# Shaping a nanobody to a Leptospira helix-turn-helix protein

A glutamate on a helix of the target sits beside a patch of hydrophobic side chains, offering a binder both a charge and a nonpolar surface. The target is a DNA-binding helix-turn-helix protein from Leptospira, possibly just one domain of it, and the binder is a nanobody. All structures and binding effects here are model predictions, and experiments might show otherwise.

Target sequence: MKSFRTHLKSKLKNEKFKEKFQEEKELINLSLELHDLREKKGLSQSELAKMAHVTQQQLSKIENGINCNLATFLKVCHALDLEVKVRSRKNIA

Starting nanobody: QVQLVESGGGPVEAGGSLRLSCAASGRTSSILLSAWFRQAPGKEREFLSVLLKGGRPFSIADSVKGRFTMSRDPAKITVYLQMNGLKPEDTAVYYCAALTPGRRFDWFYEEGYYDWGQGTQVTVSS

Modelled complex:
């Protein structure tokens, strides 16, 4: 029997697939964090979209992990009182 | 929770094609993943294909790669499995599954938090 987990472990041996997997994992994790924070604040998608000055369709794309305009992503983060920073991973060894 | 209903199964000759549908109802906006599985007689359930949230294709089992294609109707929240070049070994009950965010999401947990359809029988004759 080949479960999804077993299938995934096999596919992760391929470097191109591994890169795709890491990217999708990050997009989904970010989308889940934003969705959870919006719900914790008691906001509907419509309400947050209005606060962020984006369309509800744009917010829906973000919460689905779909590729979006960076400025749109930042507007949503700022409306949720989040700061976005980029930092290096620690140097190897 | 979501409720899932598969349809489109049936008998088909080897080399033929079928298109399975999975209609979702309930809290469909919270679906993180949609997947197809199958279970042949006397065997354990087998992963086939997965779409990520928003209908994005992600992965498909090697056993059906090039023959099966998974897709979603963005307007109707209906998931499809297009099956071409069917073989007798494809005979199975085919299940639609959906993962929702009411539980922790973990790429390494199979089947843990899926809602399942009742299945649709596909029988491929030689």
């Amino acid at each position: 029997m080949k479960s999804f987990r077993t299938h995934l472990k096999s596919k992760l041996k391929n470097e191109k697939f591994k890169e795709k997997f890491q990217e999708e994992k990050e997009l989904i994790n970010l989308s889940l964090e934003l969705h959870d924070l919006r719900e914790k604040k008691g906001l509907s998608q419509s309400e947050l979209a209005k606060m962020a000055h984006v369309t509800q369709q744009q917010l829906s794309k973000i919460e689905n992990g779909i590729n979006c305009n960076l400025a749109t992503f930042l507007k949503v983060c700022h409306a949720l009182d989040l700061e976005v920073k980029v930092r290096s991973r620690k140097n190897i060894a | 929770q979501v409720q899932l209903v598969e349809s489109g199964g049936g008998p088909v000759e080897a080399g033929g094609s079928l298109r399975l549908s999975c209609a979702a109802s309930g809290r469909t906006s919270s679906i993180l993943l949609s997947a197809w599985f199958r279970q042949a007689p006397g065997k354990e359930r087998e992963f086939l294909s997965v779409l990520l949230k928003g209908g994005r294709p992600f992965s498909i089992a090697d056993s059906v790669k090039g023959r099966f294609t998974m897709s979603r109707d963005p307007a109707k929240i209906t998931v499809y499995l297009q099956m071409n070049g069917l073989k007798p070994e494809d005979t199975a009950v085919y299940y639609c599954a959906a993962l929702t965010p009411g539980r922790r999401f973990d790429w390494f947990y199979e089947e843990g938090y899926y809602d399942w359809g009742q299945g649709t029988q596909v029988t491929v004759s030689s």

Residues are numbered sequentially along each chain, not by an antibody scheme. In the starting model, binder Leu52, Arg56 and Phe58 of CDR2 surround that glutamate, Glu24. Binder Phe47 and Val50 cover target Phe4, and Trp107 of CDR3 rests on target Lys25 and Ile28. Each variant is compared with the parent sequence, meaning the best design so far.

## 1. L32F+L52D+K53W

Introducing L32F+L52D+K53W greatly decreases predicted affinity. In the parent, binder Leu32 of CDR1 meets target Leu32, Leu52 lies against target Glu24 and Ile28, and Lys53 against target Asn64. The variant has no reliable pose. Aspartate beside Glu24 could cause repulsion, and the new rings could crowd the interface.

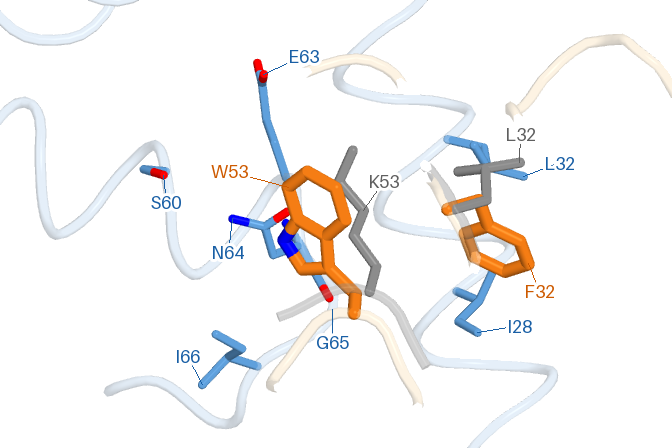
K53W and L32F overlaid on the parent pose near target Ile28, Leu32 and Asn64, with old side chains gray, new ones orange and target residues blue. Each close-up shows one of several predicted models, with close polar atoms joined by dashes; some don't hold up in repeat predictions, and the text doesn't count them.

## 2. V50L+G54Y

The V50L+G54Y variant is predicted to bind less tightly than the parent sequence. Binder Val50 covers target Phe4, while Gly54 only grazes target Asn64 and Ile66. Both CDR2 replacements add bulk where room may be limited, although the model finds no dependable arrangement to confirm this.

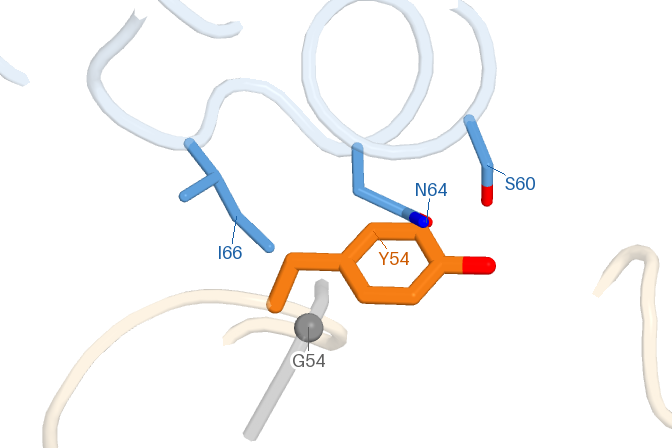
G54Y overlaid on the parent pose beside target Ser60, Asn64 and Ile66.

## 3. R56G+F58Y+E110Y

The outcome of R56G+F58Y+E110Y is a predicted loss of binding, with an uncertain pose. Glycine cannot reproduce binder Arg56's salt bridge to target Glu24 or its hydrogen bonds to the backbone of Asn64 and Gly65. The variant also alters Phe58, which contacts target Phe17, Phe21 and Glu24, and Glu110, which bonds to the backbone of target Arg5. Any of these could contribute.

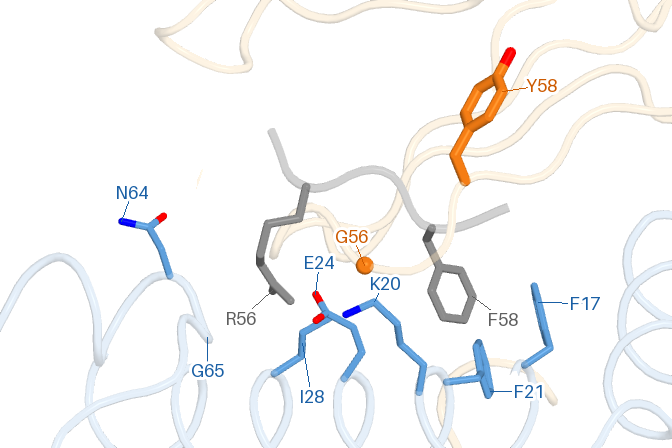
F58Y and R56G with target Phe17, Phe21, Glu24, Asn64 and Gly65.

## 4. K53T+R56Q

Introducing K53T+R56Q lowers computed affinity and leaves the placement unresolved. Threonine has less reach than binder Lys53 toward target Asn64. Glutamine can donate hydrogen bonds but cannot replace the charge pairing of Arg56 with target Glu24, a plausible cost.

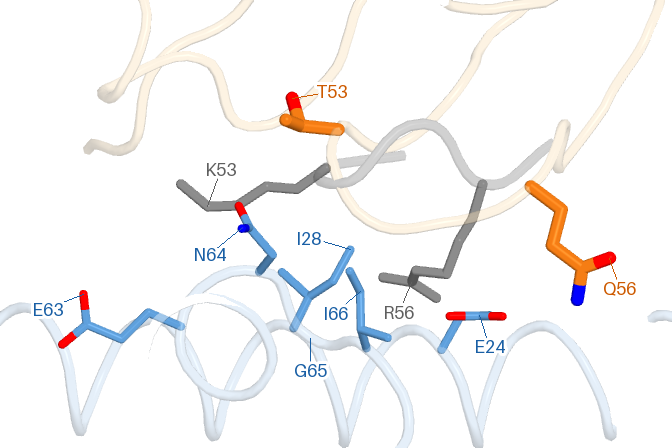
R56Q and K53T overlaid on the parent pose near target Glu24, Asn64 and Gly65.

## 5. K53L+R56D+F108M

The K53L+R56D+F108M variant is predicted to bind far less tightly, and no convincing complex emerges. Binder Phe108 has no stable contact in this parent, so suspicion falls on CDR2. Leucine removes the charge beside target Asn64, and aspartate at 56 may turn attraction to target Glu24 into repulsion.

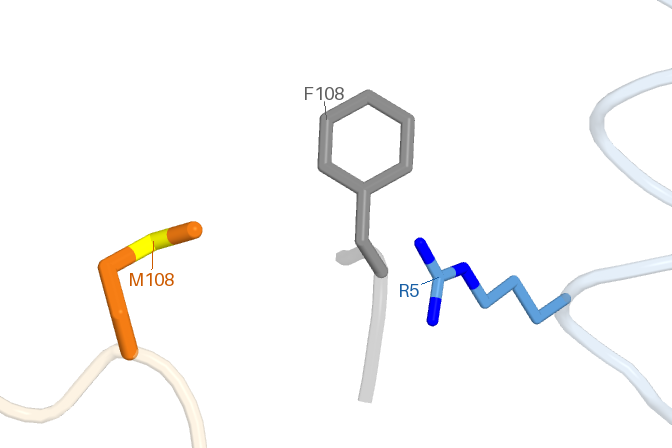
F108M overlaid on the parent pose near target Arg5.

## 6. L52Y+F105K

The outcome of L52Y+F105K is weaker modelled binding, without a trustworthy pose. Binder Phe105 of CDR3 has no regular partner on the target, whereas Leu52 fits against target Glu24 and Ile28. Tyrosine may be too large there, though its effect is not isolated.

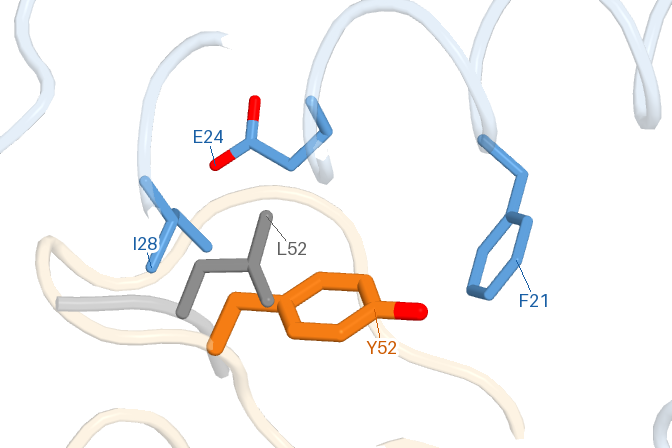
L52Y with target Phe21, Glu24 and Ile28.

## 7. L52Y+F58R+S59E

Introducing L52Y+F58R+S59E decreases predicted affinity. Besides enlarging binder position 52, it puts a charge where Phe58 meets target Phe17 and Phe21, and replaces Ser59, which hydrogen-bonds to target His7. Lost aromatic packing is one possible cause, but the new geometry is undetermined.

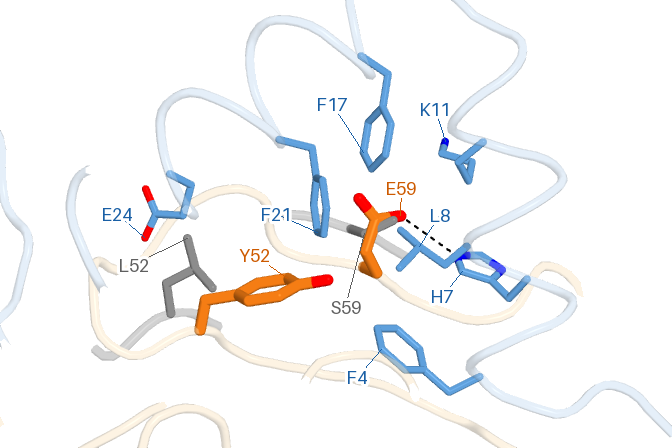
S59E and L52Y with target His7, Lys11, Phe21 and Glu24.

## 8. E110D

The E110D variant is predicted to bind more tightly and becomes the parent sequence. Binder Glu110 lies against target Arg5 and bonds to its backbone, while the shorter aspartate only brushes it. That local change does not explain the gain. CDR3 may settle differently, since binder Phe108 now reaches target Phe21.

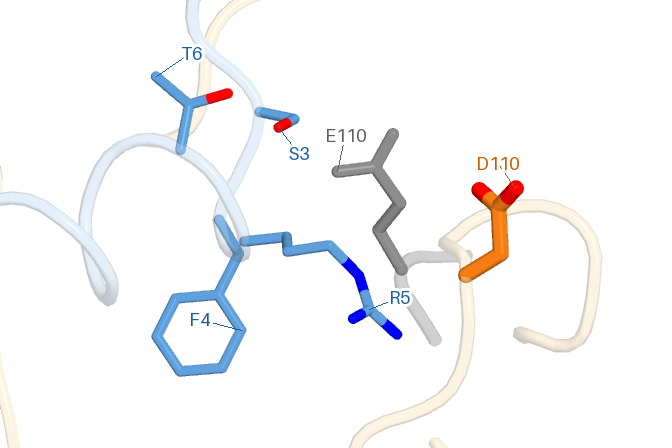
E110D with target Ser3, Phe4, Arg5 and Thr6.

## 9. L52F+F108Y

The outcome of L52F+F108Y is a predicted loss of binding, with no well-defined pose. Binder Leu52, against target Glu24, again gives way to a ring, and Phe108 gains a hydroxyl near target Phe21. Either crowding or burial of a polar group could be responsible.

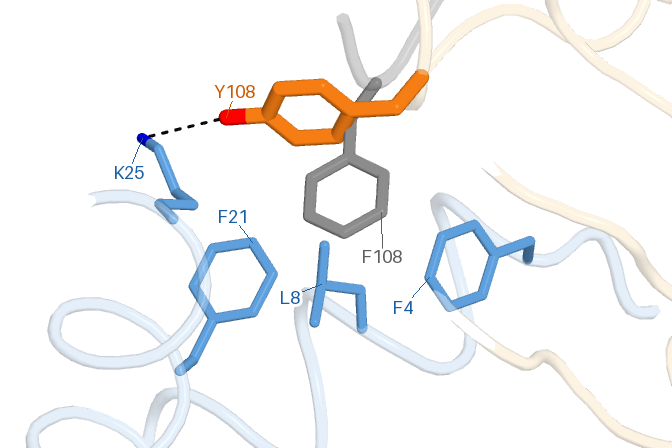
F108Y with target Phe4, Leu8, Phe21 and Lys25.

## 10. R104K+F108I

Introducing R104K+F108I leaves predicted affinity essentially unchanged, so the parent stays. Lysine loses binder Arg104's salt bridge to target Glu33, while Ile108 keeps the contact with target Phe21. Binder Phe105 and Asp106 pick up target Lys25, the latter through a salt bridge, and Tyr109 bonds to target Arg5. These gains may offset the loss.

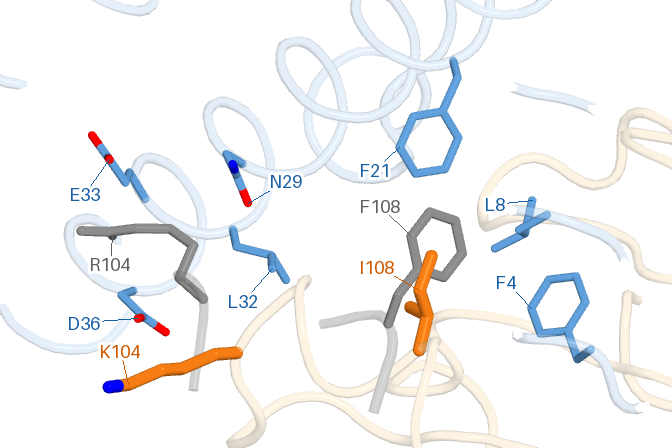
F108I and R104K with target Leu8, Phe21 and Glu33.

## 11. P57V

The P57V variant is expected to bind about as tightly as the parent and is not kept. Binder Pro57 skims target Lys20, whereas valine contacts Phe17, Lys20, Phe21 and Glu24. The backbone of binder Gly54 and Gly55 also bonds to Glu24. However, Phe58 leaves target Phe17 and Lys20, and Arg56 loses its bond to Asn64, so CDR2 appears merely to trade contacts.

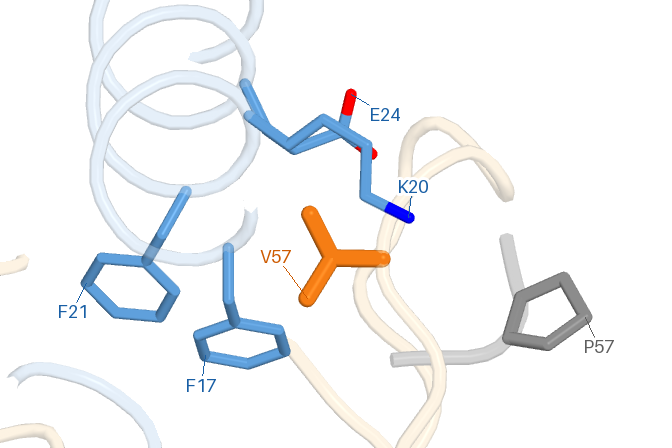
P57V with target Phe17, Lys20, Phe21 and Glu24, the old binder overlaid on the new pose.

## 12. P101Y+F108L

The outcome of P101Y+F108L is no real change in predicted binding, and the parent stands. Unlike proline, binder Tyr101 reaches target Leu32 and hydrogen-bonds to Asp36. Leu108 retains target Phe21 and adds Leu8, while Phe58 loses target Lys20. New contacts evidently need not improve a design.

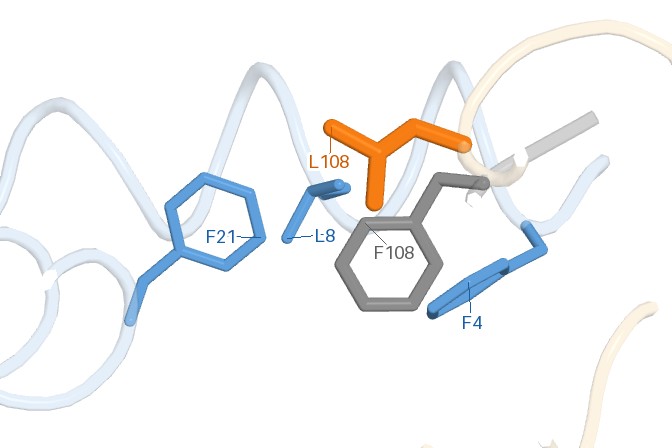
F108L with target Phe4, Leu8 and Phe21.

## 13. K53R+P101G

Introducing K53R+P101G increases predicted affinity, and both replacements are carried forward. Binder Arg53 keeps lysine's contact with target Asn64, adds Ile28, and hydrogen-bonds to Ser31 and the backbone of Glu63. Its branched guanidinium group suits such a cluster of acceptors. Binder Ser29 also gains a bond to target His35. Gly101 scarcely meets target Leu32 but may loosen CDR3, so the credit cannot be divided.

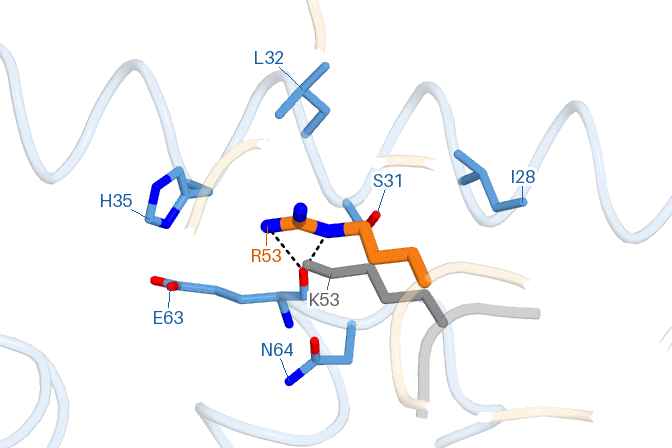
K53R with target Ile28, Ser31, Glu63 and Asn64.

## 14. L32A+R103G+Y109R

The L32A+R103G+Y109R variant is predicted to bind more tightly and becomes the parent sequence. Binder Ala32 gives up most of leucine's contact with target Ile28 and Leu32, and Arg109 most of tyrosine's with target Arg5. Gly103 just reaches the helix around target Glu33, where arginine had no lasting contact.

Elsewhere, binder Arg27 forms a salt bridge with target Glu39, Arg53 meets target Leu32, and Trp107 reaches target Phe4 as Phe108 leaves it. Smaller side chains may let the loops seat better, though no replacement is tested alone.

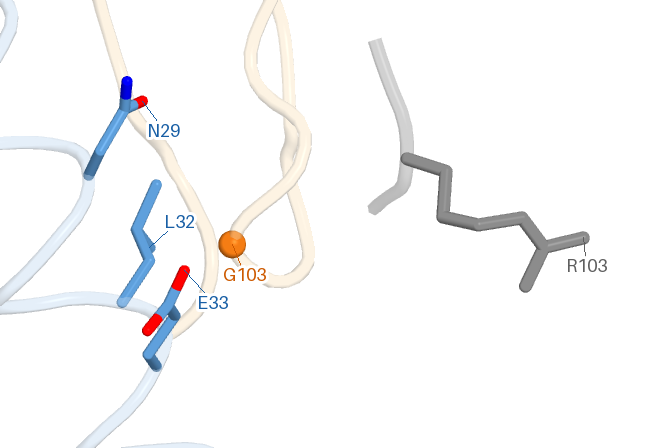
R103G with target Asn29, Leu32 and Glu33, the old binder overlaid on the new pose.

## 15. S29T+R53Y+F58W

The outcome of S29T+R53Y+F58W is a large predicted loss of binding, and no credible pose remains. Binder Ser29's bond to target His35 might survive with threonine. Tyrosine, however, is unlikely to reproduce Arg53's bonds to target Ser31 and Glu63, and tryptophan may overfill Phe58's place beside target Phe17 and Phe21.

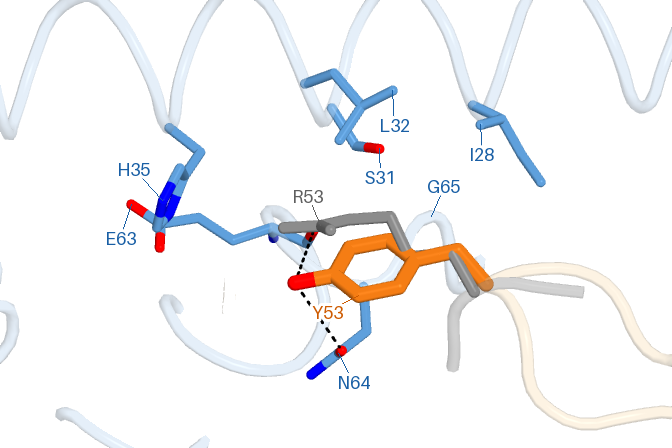
R53Y with target Ser31, Leu32, Glu63 and Asn64.

## 16. F58Y

Introducing F58Y decreases predicted affinity. Binder Phe58 lies against target Phe17, Lys20, Phe21 and Glu24, but tyrosine holds no consistent contact. Leu52 and Trp107 also lose target Glu24, and Arg56 loses its bond to Asn64. This single replacement suggests that the largely nonpolar site accommodates a hydroxyl poorly.

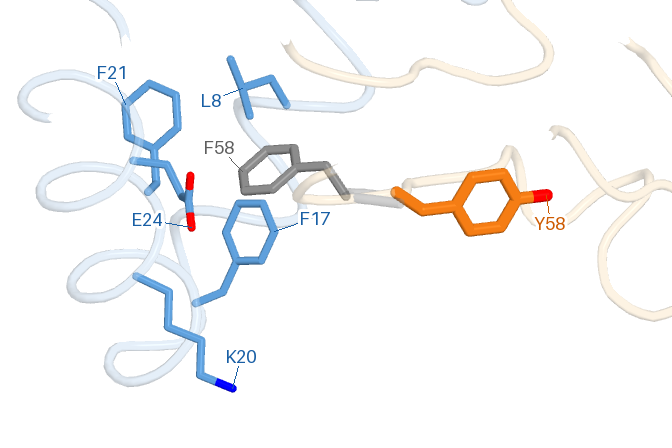
F58Y with target Leu8, Phe17, Lys20, Phe21 and Glu24.

## The resulting design

The best design is variant 14, carrying L32A+K53R+P101G+R103G+Y109R+E110D. Its predicted binding is far better than that of the starting nanobody, and its interface is modelled with moderate confidence.

Final sequence: QVQLVESGGGPVEAGGSLRLSCAASGRTSSIALSAWFRQAPGKEREFLSVLLRGGRPFSIADSVKGRFTMSRDPAKITVYLQMNGLKPEDTAVYYCAALTGGGRFDWFRDEGYYDWGQGTQVTVSS

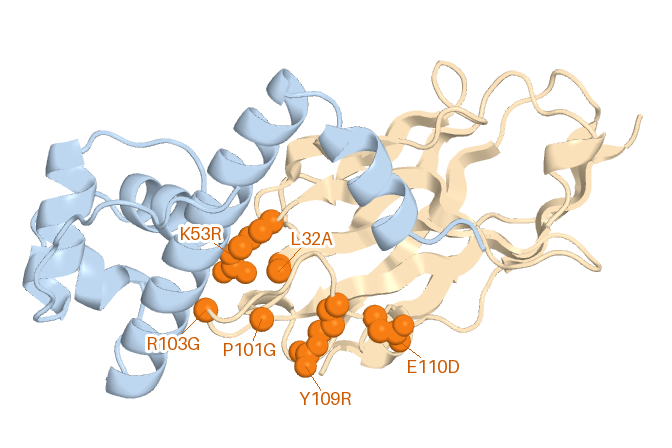
The final complex, with the target pale blue, the binder pale orange and side chains that differ from the start as orange spheres.

## What this target wants

The predictions favor hydrophobic cover for target Phe4, Leu8, Phe17, Phe21 and Ile28, supplied by binder Phe47, Val50, Leu52, Phe58, Trp107 and Phe108. Position 58 prefers phenylalanine to tyrosine, while 108 appears to tolerate leucine or isoleucine.

Around this patch, they favor binder Arg56 for target Glu24 and the Asn64–Gly65 backbone, and Arg53 for target Ser31 and Glu63. Binder Arg27, Ser29 and Ser59 add polar links to target Glu39, His35 and His7, respectively. Aspartate is preferred to glutamate at binder position 110, and small residues at 32, 101 and 103 accompany the gains.

The clearest thing to avoid is a hydroxyl on the ring at binder position 58. Rings or an acid at 52, rings at 53 and removal of Arg56 also look unfavorable, although that evidence comes only from combined replacements.